A helical minibinder against a MIP18 family-like protein

The starting design was a minibinder of 69 residues that lay with two helices against its target, a MIP18 family-like domain-containing protein from the TACK group.

Target sequence: MKNVEERVLAALKKVLDPELGVNVVDLGLLRGIEISEGPIIKIKMTLTTPGCPMGFFILGMAKKKVEEEVKEAKEVSVKLVLDPPWTPLDLTEEGRRILKERLNYDPVELYLKRYGPKKEG

Starting binder: PSRAALLRRLRRLERRMVEESEEYIRDLMDLARRGGSEEEGERIFAKFNDRMFKVWKRVWETILELAAQ

The two are predicted to dock like this:
């Protein structure tokens, strides 16, 4: 049997970011999941682009999917958190693989080249 | 390109994101009104995603160029 948090994560893995076509978990958009009595489920999410016009749409999709998959939840809320900003370092290995394929370059490697500490090859 | 040129590009790209998002919302509303299929919805999503991913890529690359200052 899965606990509530595991079920919330599973639900969120089914939510595709409409801009990138990658699920919100593998994009690294989750900033926190808090579960309290009820259960009351509070989710914090960020966006890959702070001014994204689809931001509220994504939050709504996440809320709805969790409500559908965790029916015992008394309340589900999803809050936008823009600090710290998203970077490619937030990607899971799977998200990195998917974006690398679509971009034709590795977004993590490019980001580290510009902002990361120097490394020896 | 100059910092000013990169900022102008970013503003144009952000306007493009809004325009694509508005078209997508209109397509979804039209689909709902005429009682269209789930398959049609998937095609509308795929079309939007294909176009928006290209815009997102340019936005991200522009942000990286600005940060290189």
């Amino acid at each position: 049997m899965k606990n509530v948090e595991e079920r919330v994560l599973a639900a969120l893995k089914k939510v595709l970011d409409p801009e990138l076509g990658v699920n919100v978990v593998d994009l690294g958009l989750l900033r926190g999941i808090e579960i309290s009595e009820g259960p009351i489920i509070k989710i914090k999410m960020t966006l890959t682009t702070p001014g994204c016009p689809m931001g509220f749409f994504i939050l709504g999709m996440a809320k709805k999917k969790v409500e559908e998959e965790v029916k015992e939840a008394k309340e589900v809320s999803v809050k936008l958190v823009l600090d710290p900003p998203w970077t490619p370092l937030d990607l899971t290995e799977e998200g990195r693989r998917i974006l690398k394929e679509r971009l034709n370059y590795d977004p993590v490697e490019l980001y580290l080249k510009r902002y990361g500490p120097k490394k020896e090859g | 390109p100059s910092r000013a040129a990169l900022l102008r590009r970013l503003r144009r790209l952000e306007r493009r994101m809004v325009e694509e998002s508005e078209e997508y919302i209109r397509d979804l509303m039209d689909l709902a009104r005429r009682g269209g299929s789930e398959e049609e919805g998937e095609r509308i999503f795929a079309k939007f995603n294909d176009r928006m991913f290209k815009v997102w890529k340019r936005v991200w690359e522009t942000i990286l160029e600005l940060a290189a200052q």

The binder's first helix rested on a helical patch of the target made of P53, M54 and F57. Its second helix ran along the target loop from L16 to L20, passed T48 and W86, and continued over R102, L103 and Y105 as far as Y115. All structures and outcomes here were predicted by computer, and none was measured. Each step made a mutation in the best design so far, which we will call the incumbent.

1. We begin with N49Y, on the binder's second helix. The asparagine made hydrogen bonds to the backbone of target P18 and E19, and also to target R102. The mutation was predicted to weaken binding greatly, and the starting design stayed in place. The variant could not be positioned reliably, so its contacts are unknown. A tyrosine was probably too large for a spot where a short amide had met the loop backbone.

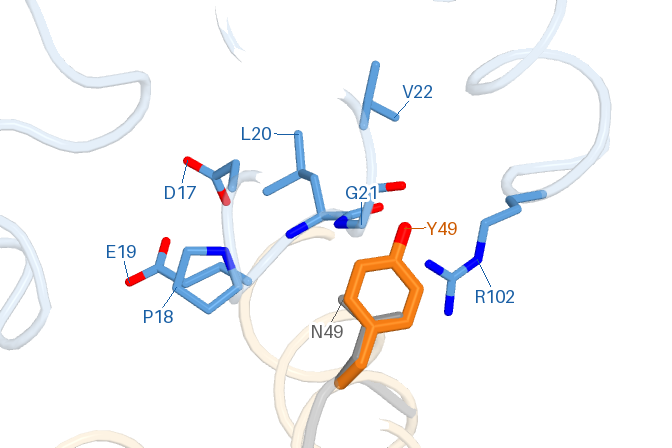
N49Y is laid onto the earlier design's pose, with the old side chain in gray, the new one in orange, and target residues including P18, E19 and R102 in blue. These views use one predicted model apiece and draw its polar contacts as dashes; the discussion ignores those that don't recur across predictions.

2. On the first helix, S21I replaced a serine that sat against target P53 and M54. Binding was predicted to weaken, and the serine was kept. No trustworthy arrangement of the complex emerged. Although this patch is nonpolar, the helix may have lain too close to it to admit a branched side chain.

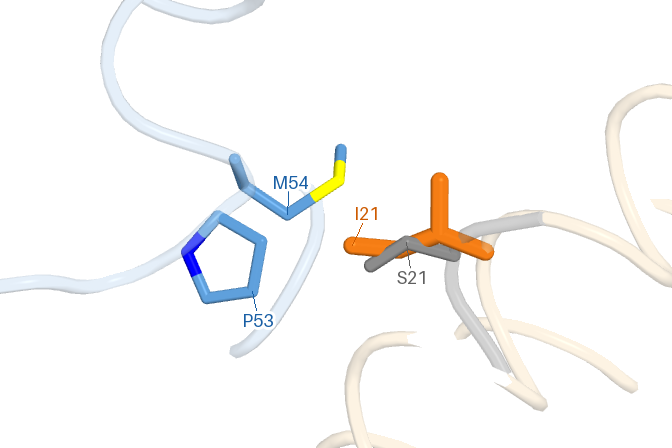
S21I is shown beside target P53 and M54.

3. N49L exchanged the asparagine bonded to target P18, E19 and R102 for a nonpolar residue of similar size. This was predicted to weaken binding severely, and the variant had no dependable placement. Since leucine fared badly as well as tyrosine, bulk alone seems an insufficient explanation. The position more likely needed the amide's hydrogen bonds.

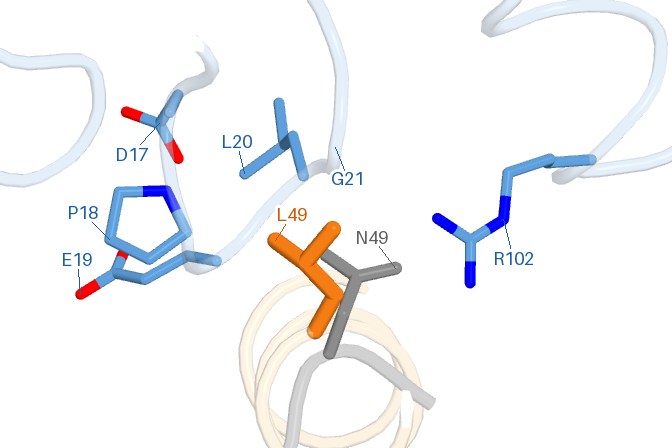
N49L is overlaid on the earlier pose, with target D17 through G21 and R102.

4. Farther along the second helix came W56V. The tryptophan lay against target L20, T48 and W86 and formed a hydrogen bond with T48. A large weakening of binding was predicted, so the incumbent stood. Where the variant would sit was uncertain, but valine presumably could neither span the surface covered by the indole ring nor replace its hydrogen bond.

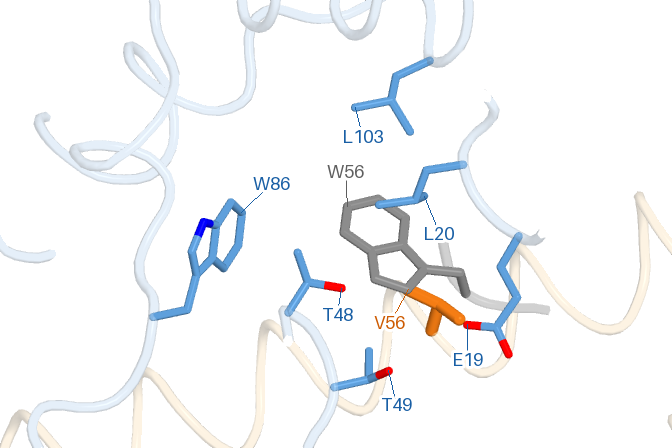
W56V appears among target residues including L20, T48, T49 and W86.

5. I63K put a charged side chain near the end of the second helix, where the isoleucine only grazed target Y115. The mutation was predicted to strengthen binding, and this variant became the incumbent. The lysine, too, merely brushed Y115. Elsewhere, binder E61 settled against target Y105, while binder M17 left target P53. Lysine may suit a largely exposed position better than isoleucine, though the contacts offer no clear explanation.

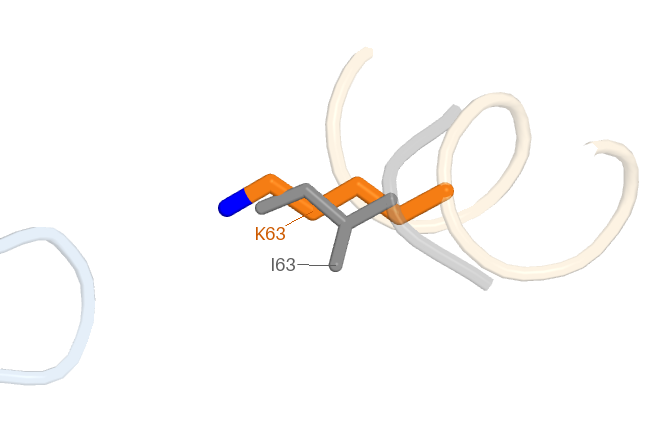
I63K is shown with no target residue near enough to be drawn.

6. W60F made a binder aromatic smaller. In the incumbent, this tryptophan touched target P88 and Y111. Predicted binding strengthened, and the mutation was carried forward with I63K. The phenylalanine held on to P88 and met P107 in place of Y111. Around it, binder W56 gained packing with target T48, binder K57 with target Y105, and binder L64 with target Y111. The smaller ring may have let this stretch of helix seat more closely.

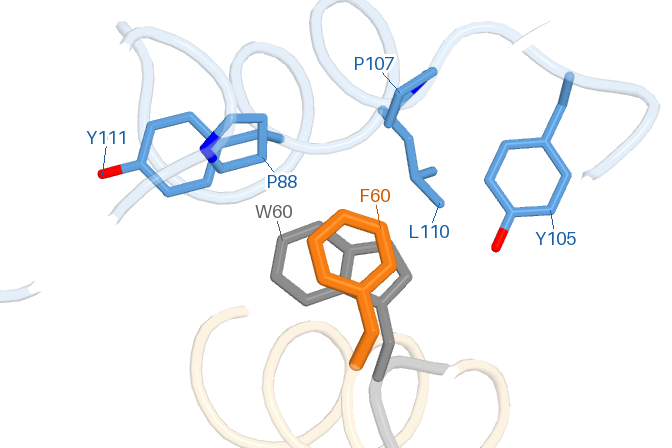
W60F is seen with target P88, Y105, P107, L110 and Y111.

7. V59M lengthened a residue of the second helix that had no consistent contact with the target. Predicted binding was essentially unchanged, and valine stayed. The methionine just reached target T49, while binder W56 lost a hydrogen bond that it had made to that same threonine in the incumbent. Such a glancing touch apparently brought no net benefit.

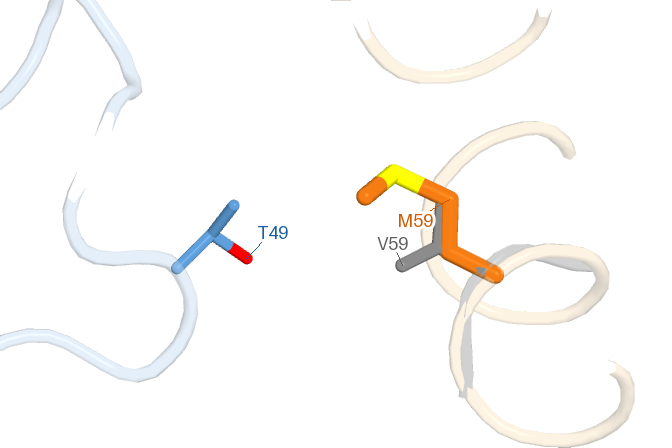
V59M is drawn next to target T49.

8. F48A removed a ring from the second helix that had rested on target P18 and M54. This was predicted to strengthen binding, and it joined I63K and W60F in the incumbent. The alanine made no lasting contact itself, but binder Y24 and M52 both gained target P18, and binder M17 moved from target T49 to E19. Binder W56 gave up its packing against target T48 and its hydrogen bond to T49. One reading is that the phenylalanine had crowded its neighbours, which could now close around the proline.

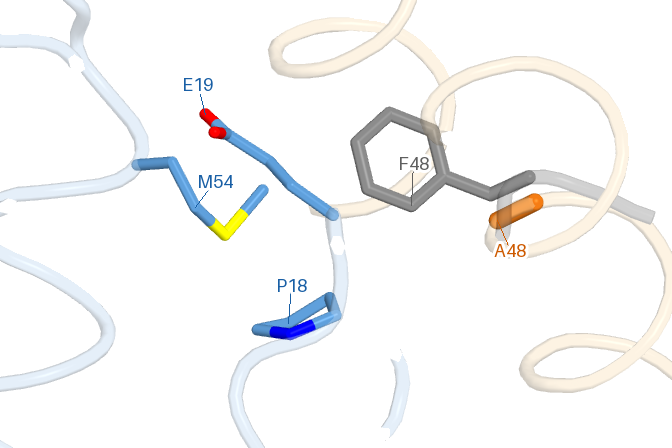
F48A is shown with target P18, E19 and M54.

9. Back on the first helix, E22Y replaced a glutamate that scarcely reached target P53. The prediction for binding stayed about level, so the mutation was not adopted. The tyrosine did lie against P53, as aromatic rings often do with proline, but added contact at this edge of the site seemed to count for little.

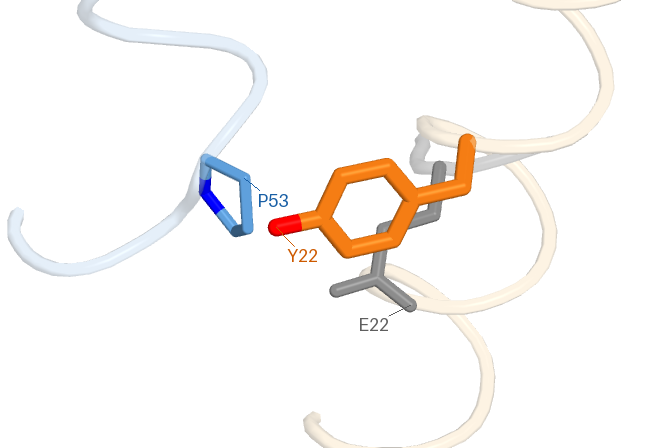
E22Y appears alongside target P53.

10. M52N placed a short polar residue on the second helix, where methionine now touched target P18, E19 and M54. It was predicted to weaken binding and was set aside. The asparagine retained only E19. Binder I25 also lost target M54, and binder M17 shifted from target E19 to T49. Asparagine was probably too short and too polar to bridge the loop and the nonpolar patch beside it.

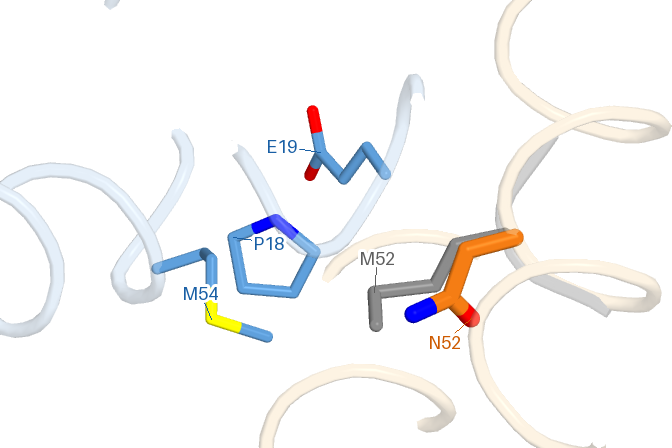
M52N is seen against target P18, E19 and M54.

11. With W56L, leucine took the place of the tryptophan that, in this incumbent, contacted target L20 and W86 and hydrogen bonded to T48. Binding was predicted to weaken sharply, and no reliable bound arrangement was found. Taken with the valine result, this suggests that nonpolar character was not enough. The site probably needed the broad ring, its hydrogen bond donor, or both.

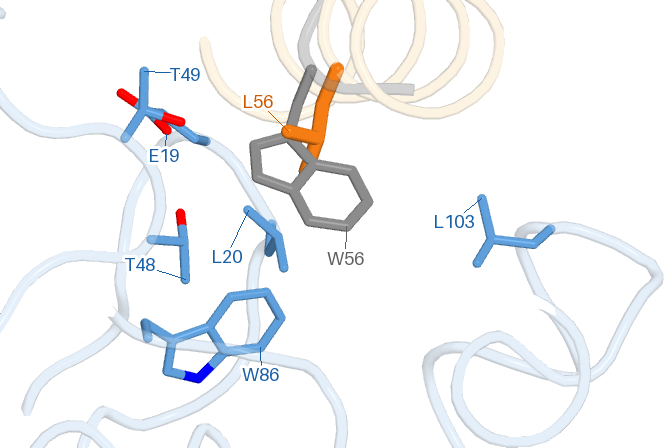
W56L is superimposed on the earlier pose, near target residues including L20, T48 and W86.

12. F53V shortened the binder phenylalanine that nestled against target L20, R102 and L103, and whose backbone hydrogen bonded to the backbone of target E19. The predicted result was much weaker binding, leaving the incumbent as it was. The variant's position could not be settled. Valine likely left a gap against the leucines, and its branching, which helices tolerate poorly, may have disturbed the backbone bond.

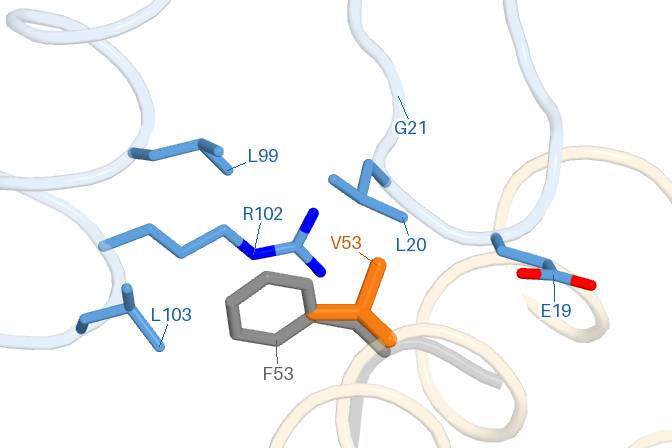
F53V is laid onto the earlier pose, with target residues including E19, L20, R102 and L103.

13. F53Q offered a longer, polar side chain in place of the same ring between target L20, R102 and L103. This too was predicted to weaken binding greatly, again without a credible placement. Neither a small nonpolar residue nor a flexible polar one substituted for phenylalanine, which points to a need for its large hydrophobic face.

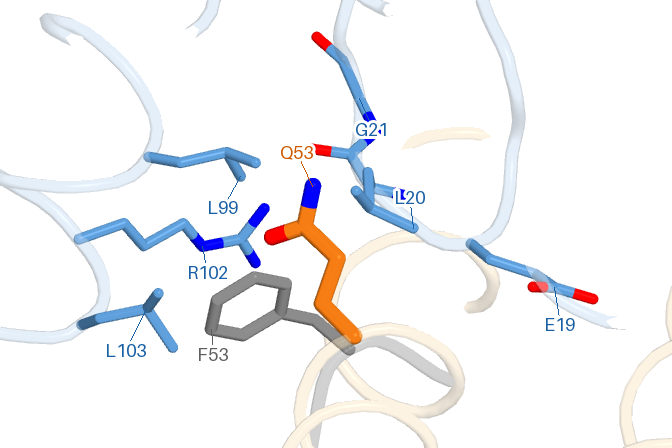
F53Q is overlaid on the earlier pose, among target residues including L20, L99, R102 and L103.

14. M52F swapped the binder methionine lying across target P18, E19 and M54 for an aromatic residue. Predicted binding weakened, and methionine was retained. The phenylalanine touched the same target residues, yet binder I25 lost target M54, just as it had with asparagine. A rigid ring may have fitted this space less well than a flexible chain, disturbing the first helix nearby.

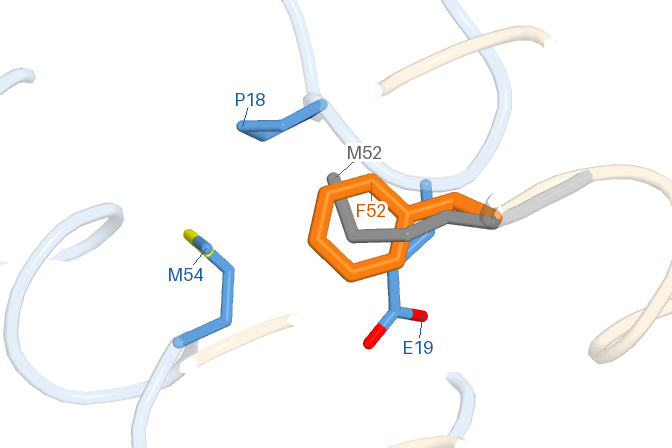
M52F is drawn with target P18, E19 and M54.

15. Y24Q changed the tyrosine on the first helix that covered target P18, M54 and F57. The mutation was predicted to weaken binding by a wide margin and was dropped. Glutamine kept M54 but lost both P18 and F57. The aromatic ring had probably tied the target's loop and helical patch into one continuous packing surface, which a slender amide could not do.

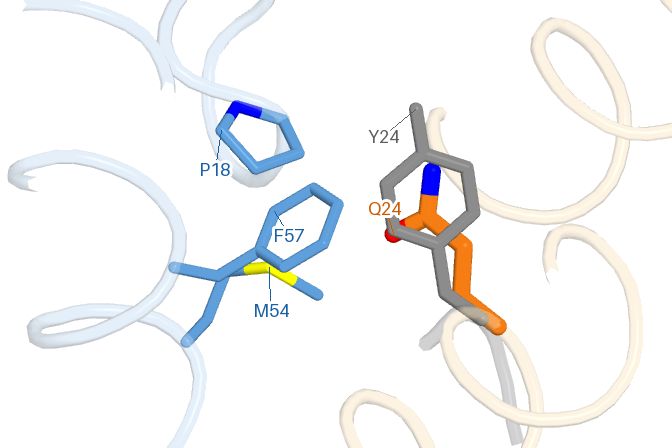
Y24Q is shown beside target P18, M54 and F57.

16. V18E introduced a negative charge on the first helix, where valine leaned on target P53. It made little difference to predicted binding, and the incumbent remained. The glutamate still lay against P53, perhaps using its nonpolar stem while its carboxylate faced the solvent.

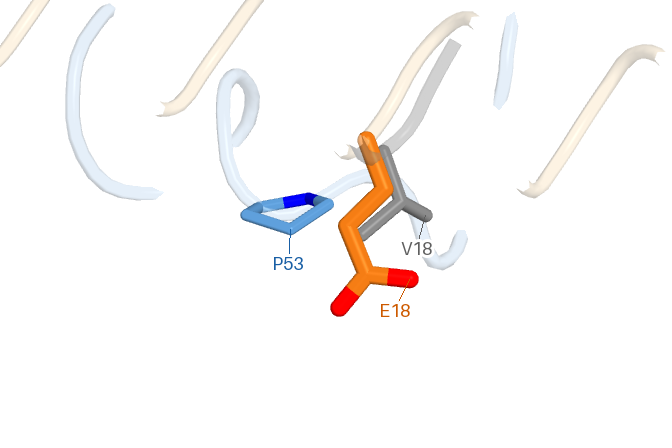
V18E appears next to target P53.

The best design of the series carried F48A, W60F and I63K, and it was predicted to bind far more strongly than the start, with a confidently modelled interface.

Final binder: PSRAALLRRLRRLERRMVEESEEYIRDLMDLARRGGSEEEGERIFAKANDRMFKVWKRVFETKLELAAQ

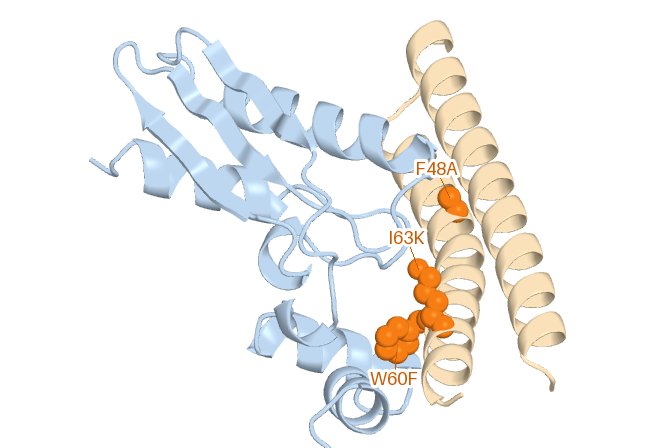
The whole final complex is shown with the target in pale blue, the binder in pale orange, and the side chains that differ from the start as orange spheres.

So what did this target want from a binder? The predictions favored a second helix fitted closely to the target loop around P18, E19 and L20. That meant an asparagine at binder position 49 to bond with the loop backbone and target R102, a flexible methionine at 52, a phenylalanine at 53 against target L20 and L103, and a tryptophan at 56 reaching target T48 and W86. On the first helix, they favored a small serine at 21 and an aromatic tyrosine at 24, spanning target P18, M54 and F57.

Around that core, they preferred less bulk at binder positions 48 and 60, with alanine and phenylalanine respectively, and lysine over isoleucine at 63. Binder positions 18, 22 and 59 were indifferent to the mutations tried. The changes to avoid, on these predictions, were trading the rings at 24, 53 or 56 for smaller nonaromatic side chains, removing the amide at 49, putting a bulkier branched residue at 21, and making 52 either short and polar or rigid and aromatic.